Side-chain substitutions in a minibinder for DNA-binding protein HB1

The target is DNA-binding protein HB1: MAYNKSDLVSKIAQKSNLTKAQAEAAVNAFQDVFVEAMKSGEGLKLTGLFSAERVKRAARTGRNPRTGEQIDIPASYGVRISAGSLLKKAVTE

The starting minibinder is: SNKYEALIPDLEEALEEYGDKMPEDIRNKIRELIKAAEDEDDDRVLITIAELLLMLIVAFGVDEVQMPLDGFGGTKAAIAAAVNH

In silico complex, binder last:
Amino acid sequence: MAYNKSDLVSKIAQKSNLTKAQAEAAVNAFQDVFVEAMKSGEGLKLTGLFSAERVKRAARTGRNPRTGEQIDIPASYGVRISAGSLLKKAVTE
Amino acid sequence: SNKYEALIPDLEEALEEYGDKMPEDIRNKIRELIKAAEDEDDDRVLITIAELLLMLIVAFGVDEVQMPLDGFGGTKAAIAAAVNH
């Protein structure tokens, strides 16, 4: 069964000199910093685990999938996630 | 109108077409993303997309996944590429 947030907090507290309350605050802060990094375009790189970046998509012409009508699609963003070497090694070996 | 209006049907189509080829936790994460998009909760959309992409990488052994926020077939195509890897 996958770790949920509570499991992660407990494991972090166990592996560190932190209380569960302190570990929970750190996990919440990590989530906030992740979102900030994506919104700013800085992205996040956890060497060995993964990298995450905001990618820019240019404005283009497309069609509404429901009506078939030609529409202008404004510039927008996407998310790219890439696996790091330690993560890939952990799940394949 | 909803800023994610094209993303939502893309995700729904991915569940319909590829749902049998993915684990339940991935299907549930896609449903979470649909809800975040319906709510227009930008922060939750970003976090949920990141979680989904990592789950796809792990489940299907791909090195990298990219997903557009605007839909128009791009999100469904990204899921299809991972599932069929």

All structures and binding effects described here are predictions, and none has been measured.

The first variant is D25E/I57M/Q66T. In the binder, D25 on helix 2 has no steady target contact, I57 on helix 3 rests against target I81 and S82, and Q66 on the strand touches target V55 and hydrogen-bonds to R80. Predicted binding is weaker, so the starting design remains the parent sequence, the best so far and the basis for further substitutions. The variant has no reliable modelled pose, and the three effects cannot be separated.

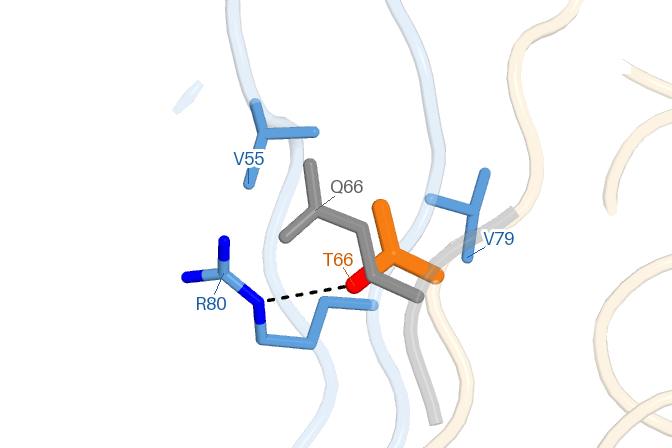
Q66T near target V55, V79 and R80, with the old side chain gray, the new one orange and target residues blue. Only one of the repeated predictions is pictured each time, with dashes for its possible hydrogen bonds; a bond that most other predictions lack is treated as absent in the text.

L46E replaces a helix 3 leucine that lies against target K39. The substitution is predicted to weaken binding and is dropped. No dependable pose emerges. Glutamate might seem a natural partner for lysine, but target V35, M38 and V79 are also nearby, and a charge probably sits poorly in such nonpolar surroundings.

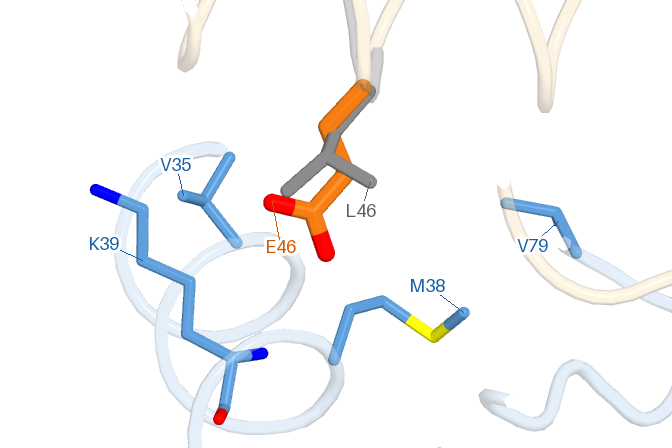
L46E, overlaid on the parent's pose, with target V35, M38, K39 and V79.

In A14I/Q66V/F72A, the helix 1 alanine has no regular partner, the glutamine meets target V55 and R80, and the loop phenylalanine lies on target I71 and I73. Predicted binding is about the same, and the parent sequence stays. Binder I14 remains out of contact, V66 touches target R80 without a hydrogen bond, and A72 reaches only I73. Gains elsewhere, including a salt bridge from binder E12 to target R66, may offset the losses.

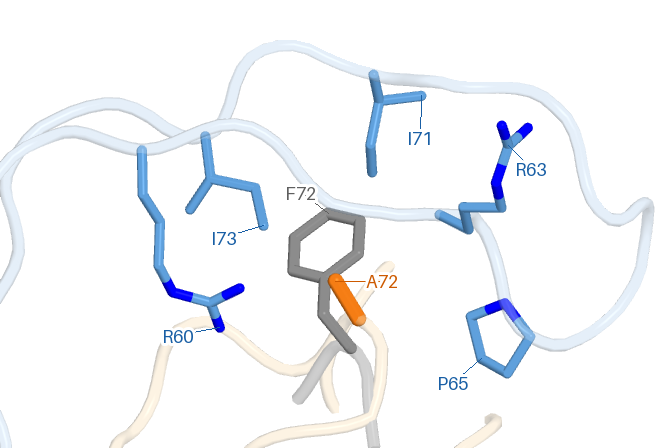
F72A with target R60, R63, P65, I71 and I73.

L54K/I57L/Q66I changes binder I57 and Q66 again, together with L54, which nestles against target F50 and I81 from helix 3. Predicted binding is much weaker, and the variant is set aside. It cannot be placed on the target with confidence. Burying a lysine beside two hydrophobic residues is the likeliest cost, although the other substitutions may contribute.

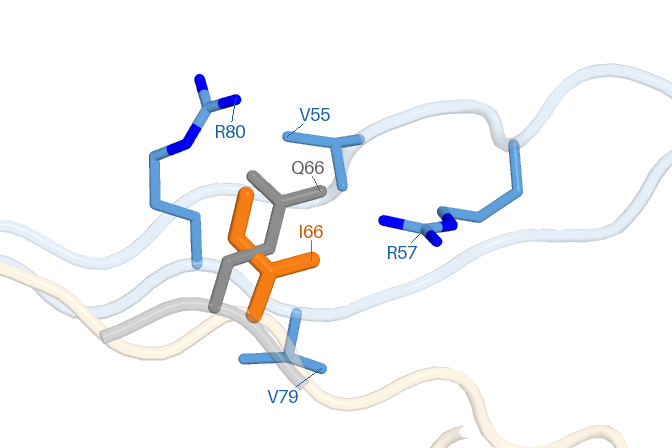
Q66I beside target V55, R57, V79 and R80.

Next comes A50I/L53M/E64D. On helix 3, A50 touches target F34, and L53 touches V79 and I81; on the strand, E64 forms a salt bridge with target R80 and a hydrogen bond with S82. The combination is predicted to weaken binding and is not kept. Its pose is uncertain, so crowding by isoleucine and the shorter reach of aspartate are only possible explanations.

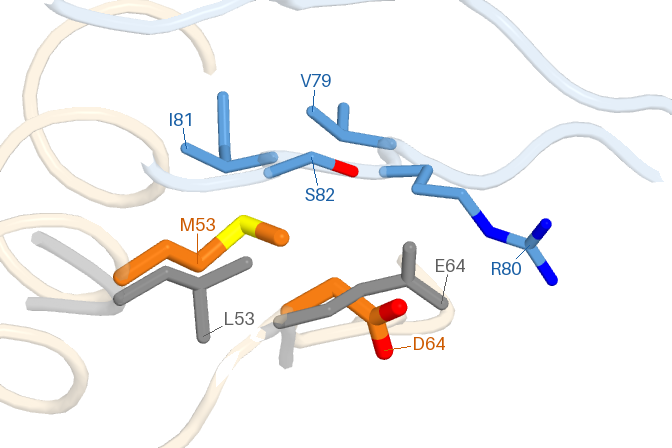
E64D and L53M with target V79, R80, I81 and S82.

I57V/E64T/P68D alters the isoleucine on target I81 and S82, the glutamate paired with target R80, and a strand proline that leans on target R57. Predicted binding is essentially unchanged, so the parent sequence is retained. Binder V57 now touches target A83, and T64 keeps the hydrogen bond to S82. Binder D68 forms salt bridges with target R57 and R60, which may make up for the one lost at R80.

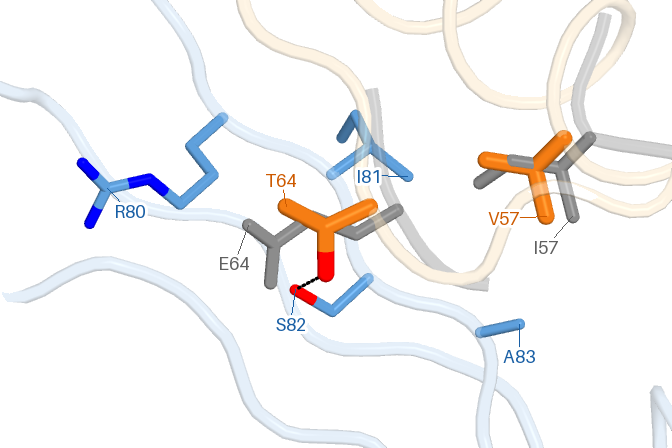
E64T and I57V alongside target R80, I81, S82 and A83.

P9Y/L54E/Q66V combines a change at a helix 1 proline that just grazes target R66 with changes at the leucine on target F50 and I81 and the glutamine on V55 and R80. Predicted binding is far weaker, and the variant, which has no trustworthy pose, is discarded. Q66V was tolerated in an earlier combination, so suspicion falls mainly on L54E. Both a positive and a negative charge here accompany large losses, suggesting a need for a nonpolar side chain.

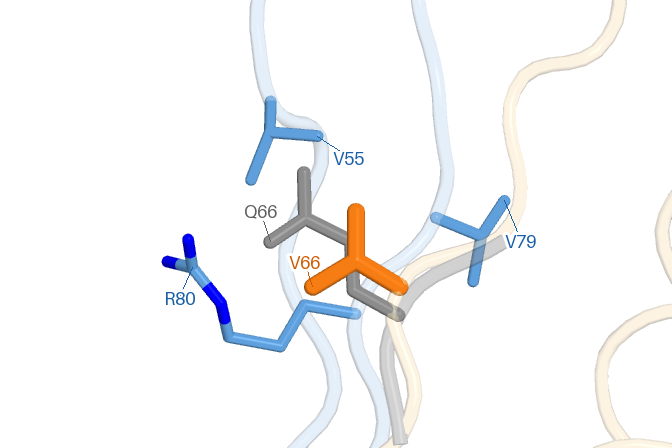
Q66V next to target V55, V79 and R80.

I57N acts alone on the helix 3 residue that contacts target I81 and S82. It is predicted to weaken binding greatly and is rejected. No convincing complex is modelled. Asparagine is close to isoleucine in size, but its amide needs hydrogen-bond partners that the side chain of target I81 cannot supply. Since valine was tolerated in combination, polarity is probably the problem.

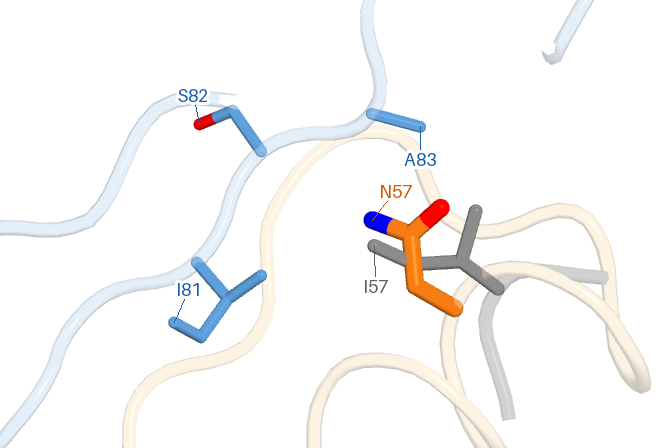
I57N with target I81, S82 and A83.

In D43S/L53D/E64W, the original helix 3 aspartate touches target V35 and pairs with K39, the leucine covers target V79 and I81, and the glutamate engages target R80 and S82. Predicted binding is much weaker, leaving the parent sequence in place. The pose is unresolved. Two salt-bridging side chains disappear while a charge arrives at a hydrophobic patch, and any of these changes could matter.

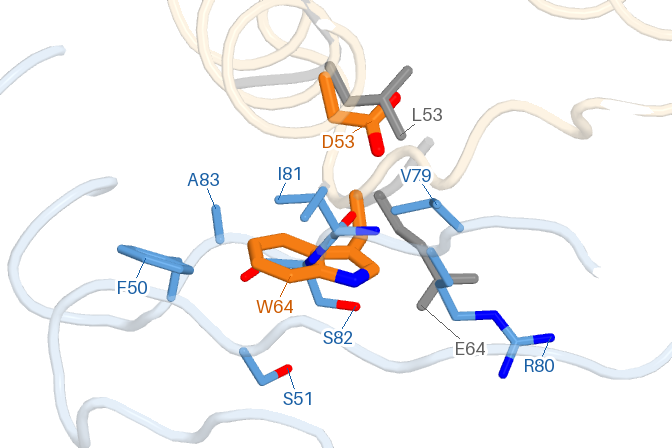
E64W and L53D, superimposed on the parent's pose, near target F50, V79, R80, I81 and S82.

D43Y/L53G/V58I revisits the aspartate paired with target K39 and the leucine on V79 and I81, adding a helix 3 valine that touches target V91. Predicted binding stays about level, and the variant is not adopted. Binder Y43 hydrogen-bonds to target Q31 and D32, G53 only brushes I81, and I58 meets L87. The new contacts may compensate for the missing leucine. At least in this combination, position 53 can do without a large side chain.

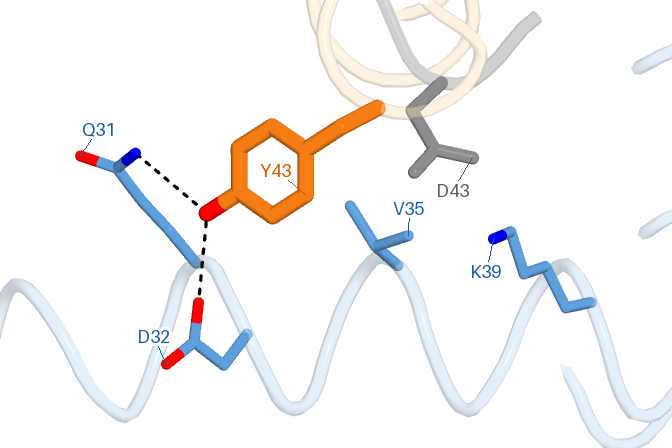
D43Y among target Q31, D32, V35 and K39.

D43H/P68G/L69R replaces that same aspartate, the proline on target R57, and a loop leucine that lies against target Y77 and shares a backbone hydrogen bond with it. Together they are predicted to weaken binding sharply, and none is kept. With no reliable pose, the cause is open: glycine may loosen the strand, arginine may suit the leucine's site poorly, or the lost acid may go uncompensated.

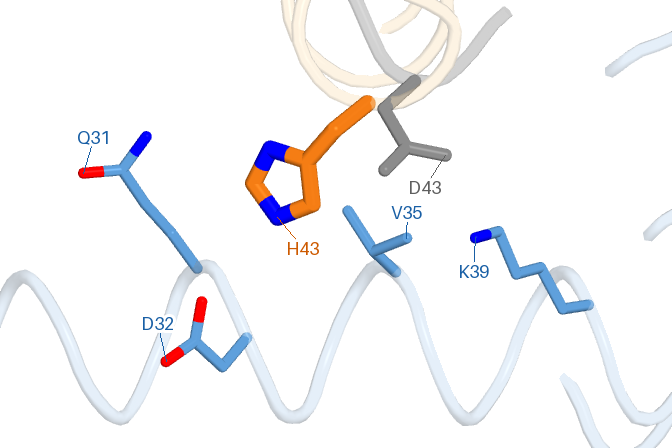
D43H with target Q31, D32, V35 and K39.

A6F changes a helix 1 alanine that makes no lasting contact with the target. Predicted binding is much stronger, and this variant becomes the parent sequence. F6 settles against target N64 and P65, while binder E5 gains a salt bridge to target R66 and binder D63 loses its bridge to K88. The ring probably spans a gap that alanine cannot, and proline offers a good surface for aromatic packing.

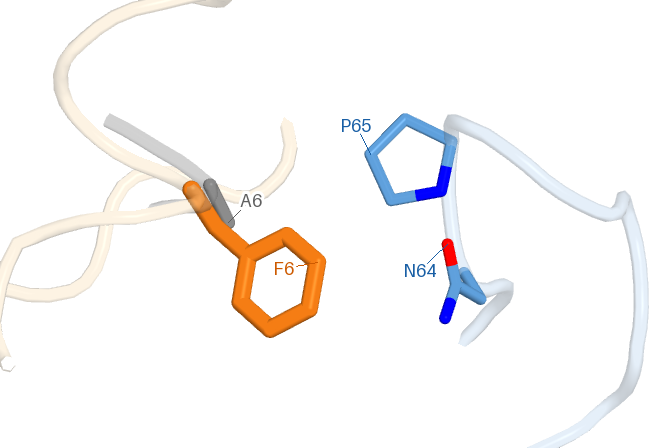
A6F beside target N64 and P65.

P9I/P68Y/L69F follows. In the new parent, P9 has no steady partner, P68 touches target R57, and L69 sits on target Y77. The trio is predicted to strengthen binding and is carried forward. Binder I9 reaches target P65 and R66, Y68 spreads over V55, K56, R57 and G78, and F69 adds G78 and V79 while keeping the backbone bond to Y77. Broader packing is the likely benefit, though no single substitution can be credited.

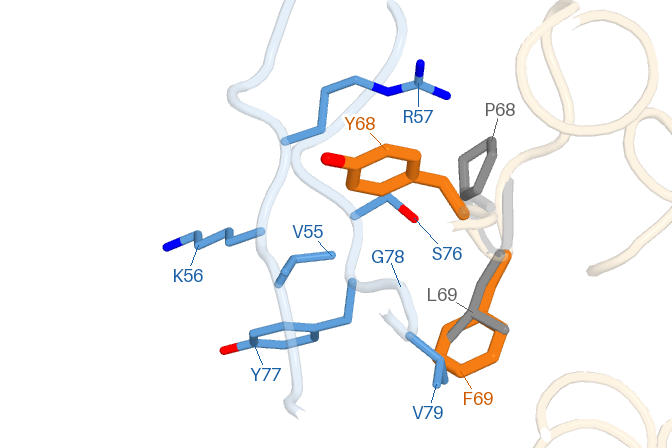
P68Y and L69F with target V55, K56, R57, Y77, G78 and V79.

F6Y/F69L/F72D exchanges three binder phenylalanines: F6 on target N64, P65 and I71, F69 on Y77 through V79, and F72 on I71 and I73. Predicted binding is weaker, so all three stay as they were. Y6 makes the same contacts as before, but L69 gives up target G78 and V79, and D72 trades the isoleucines for a salt bridge with target R60. The lost nonpolar contact plausibly outweighs the new charge pair.

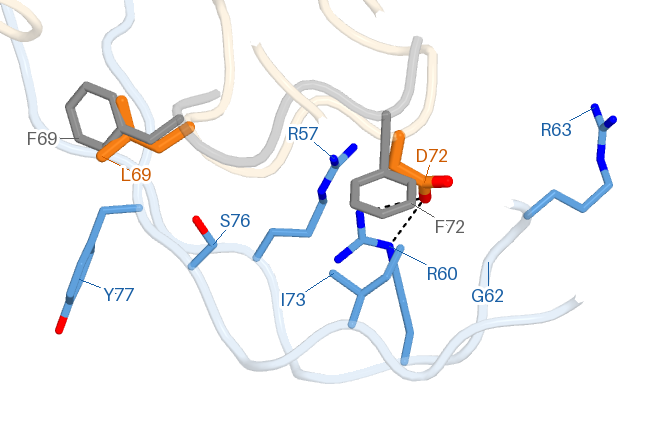
F72D and F69L near target R57, R60, I73 and Y77.

D70F replaces a loop aspartate that forms salt bridges with target R57 and R60 and a backbone hydrogen bond with S76. It is predicted to weaken binding and is not retained. F70 lies against target P74 and S76, and binder G71 gains a backbone hydrogen bond to R57. These apparently do not repay the loss of a negative charge beside two arginines.

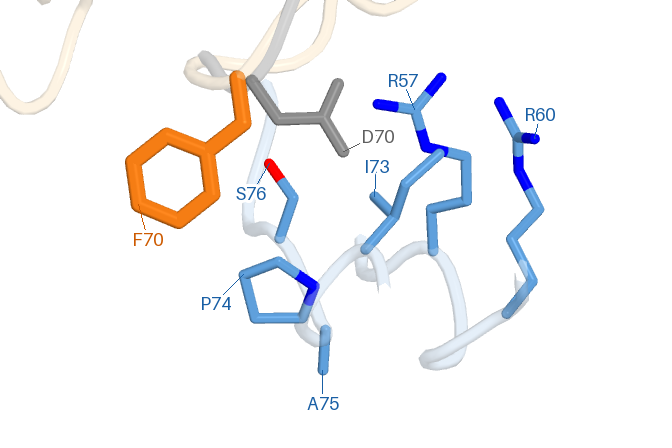
D70F with target R57, R60, P74 and S76.

I49M/V65A/Q66T involves a helix 3 isoleucine on target V79, a strand valine whose backbone pairs with target I81, and the glutamine hydrogen-bonded to target R80. Predicted binding is stronger, making this the new parent sequence. All three residues keep their partners. Elsewhere, binder G71 gains a backbone hydrogen bond to target R57 and some packing is lost, so the contacts do not clearly explain the gain. Q66T also appeared in the first variant, a reminder that a group's outcome is no verdict on each member.

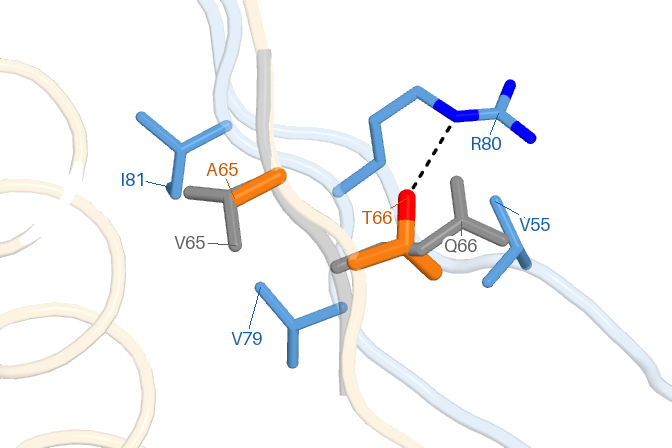
Q66T and V65A alongside target V55, V79, R80 and I81.

The best design overall carries A6F/P9I/I49M/V65A/Q66T/P68Y/L69F, and its predicted binding is much stronger than that of the starting design. Its sequence is: SNKYEFLIIDLEEALEEYGDKMPEDIRNKIRELIKAAEDEDDDRVLITMAELLLMLIVAFGVDEATMYFDGFGGTKAAIAAAVNH

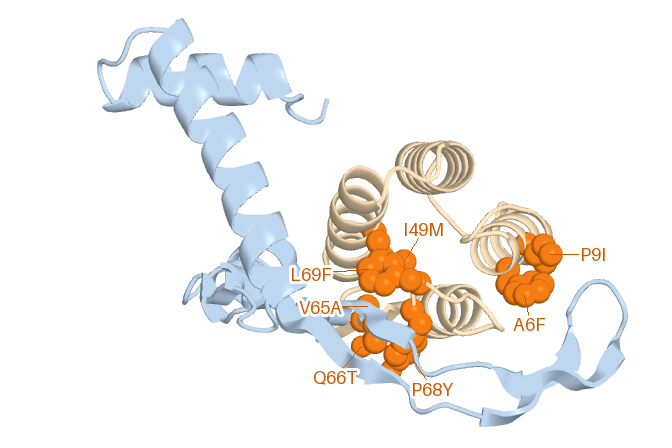
The whole final complex, with the target pale blue, the binder pale orange and side chains that differ from the start as orange spheres.

For this target, the predictions favor a binder that pairs backbone to backbone with target Y77, V79, I81 and A83, using binder positions 69, 67, 65 and 63. Beside that strand, helix 3 presents a nonpolar face: L46 on target V35 and M38, A50 on F34, M49 and L53 on V79, L54 on F50, and I57 on I81. Aromatic and branched side chains extend the interface, most clearly F6 on target N64 and P65, supported by binder I9, Y68, F69 and F72.

Around this core, the predictions favor acids facing the target's basic residues, especially binder D70 with target R57 and R60. The acids at binder positions 43 and 64 appear replaceable when other contacts form. The changes to avoid are an acid at 46, a polar side chain such as asparagine at 57, and trading the acid at 70 for a ring. On the less direct evidence of combined substitutions, charges at 53, 54 and 69 also look unfavorable.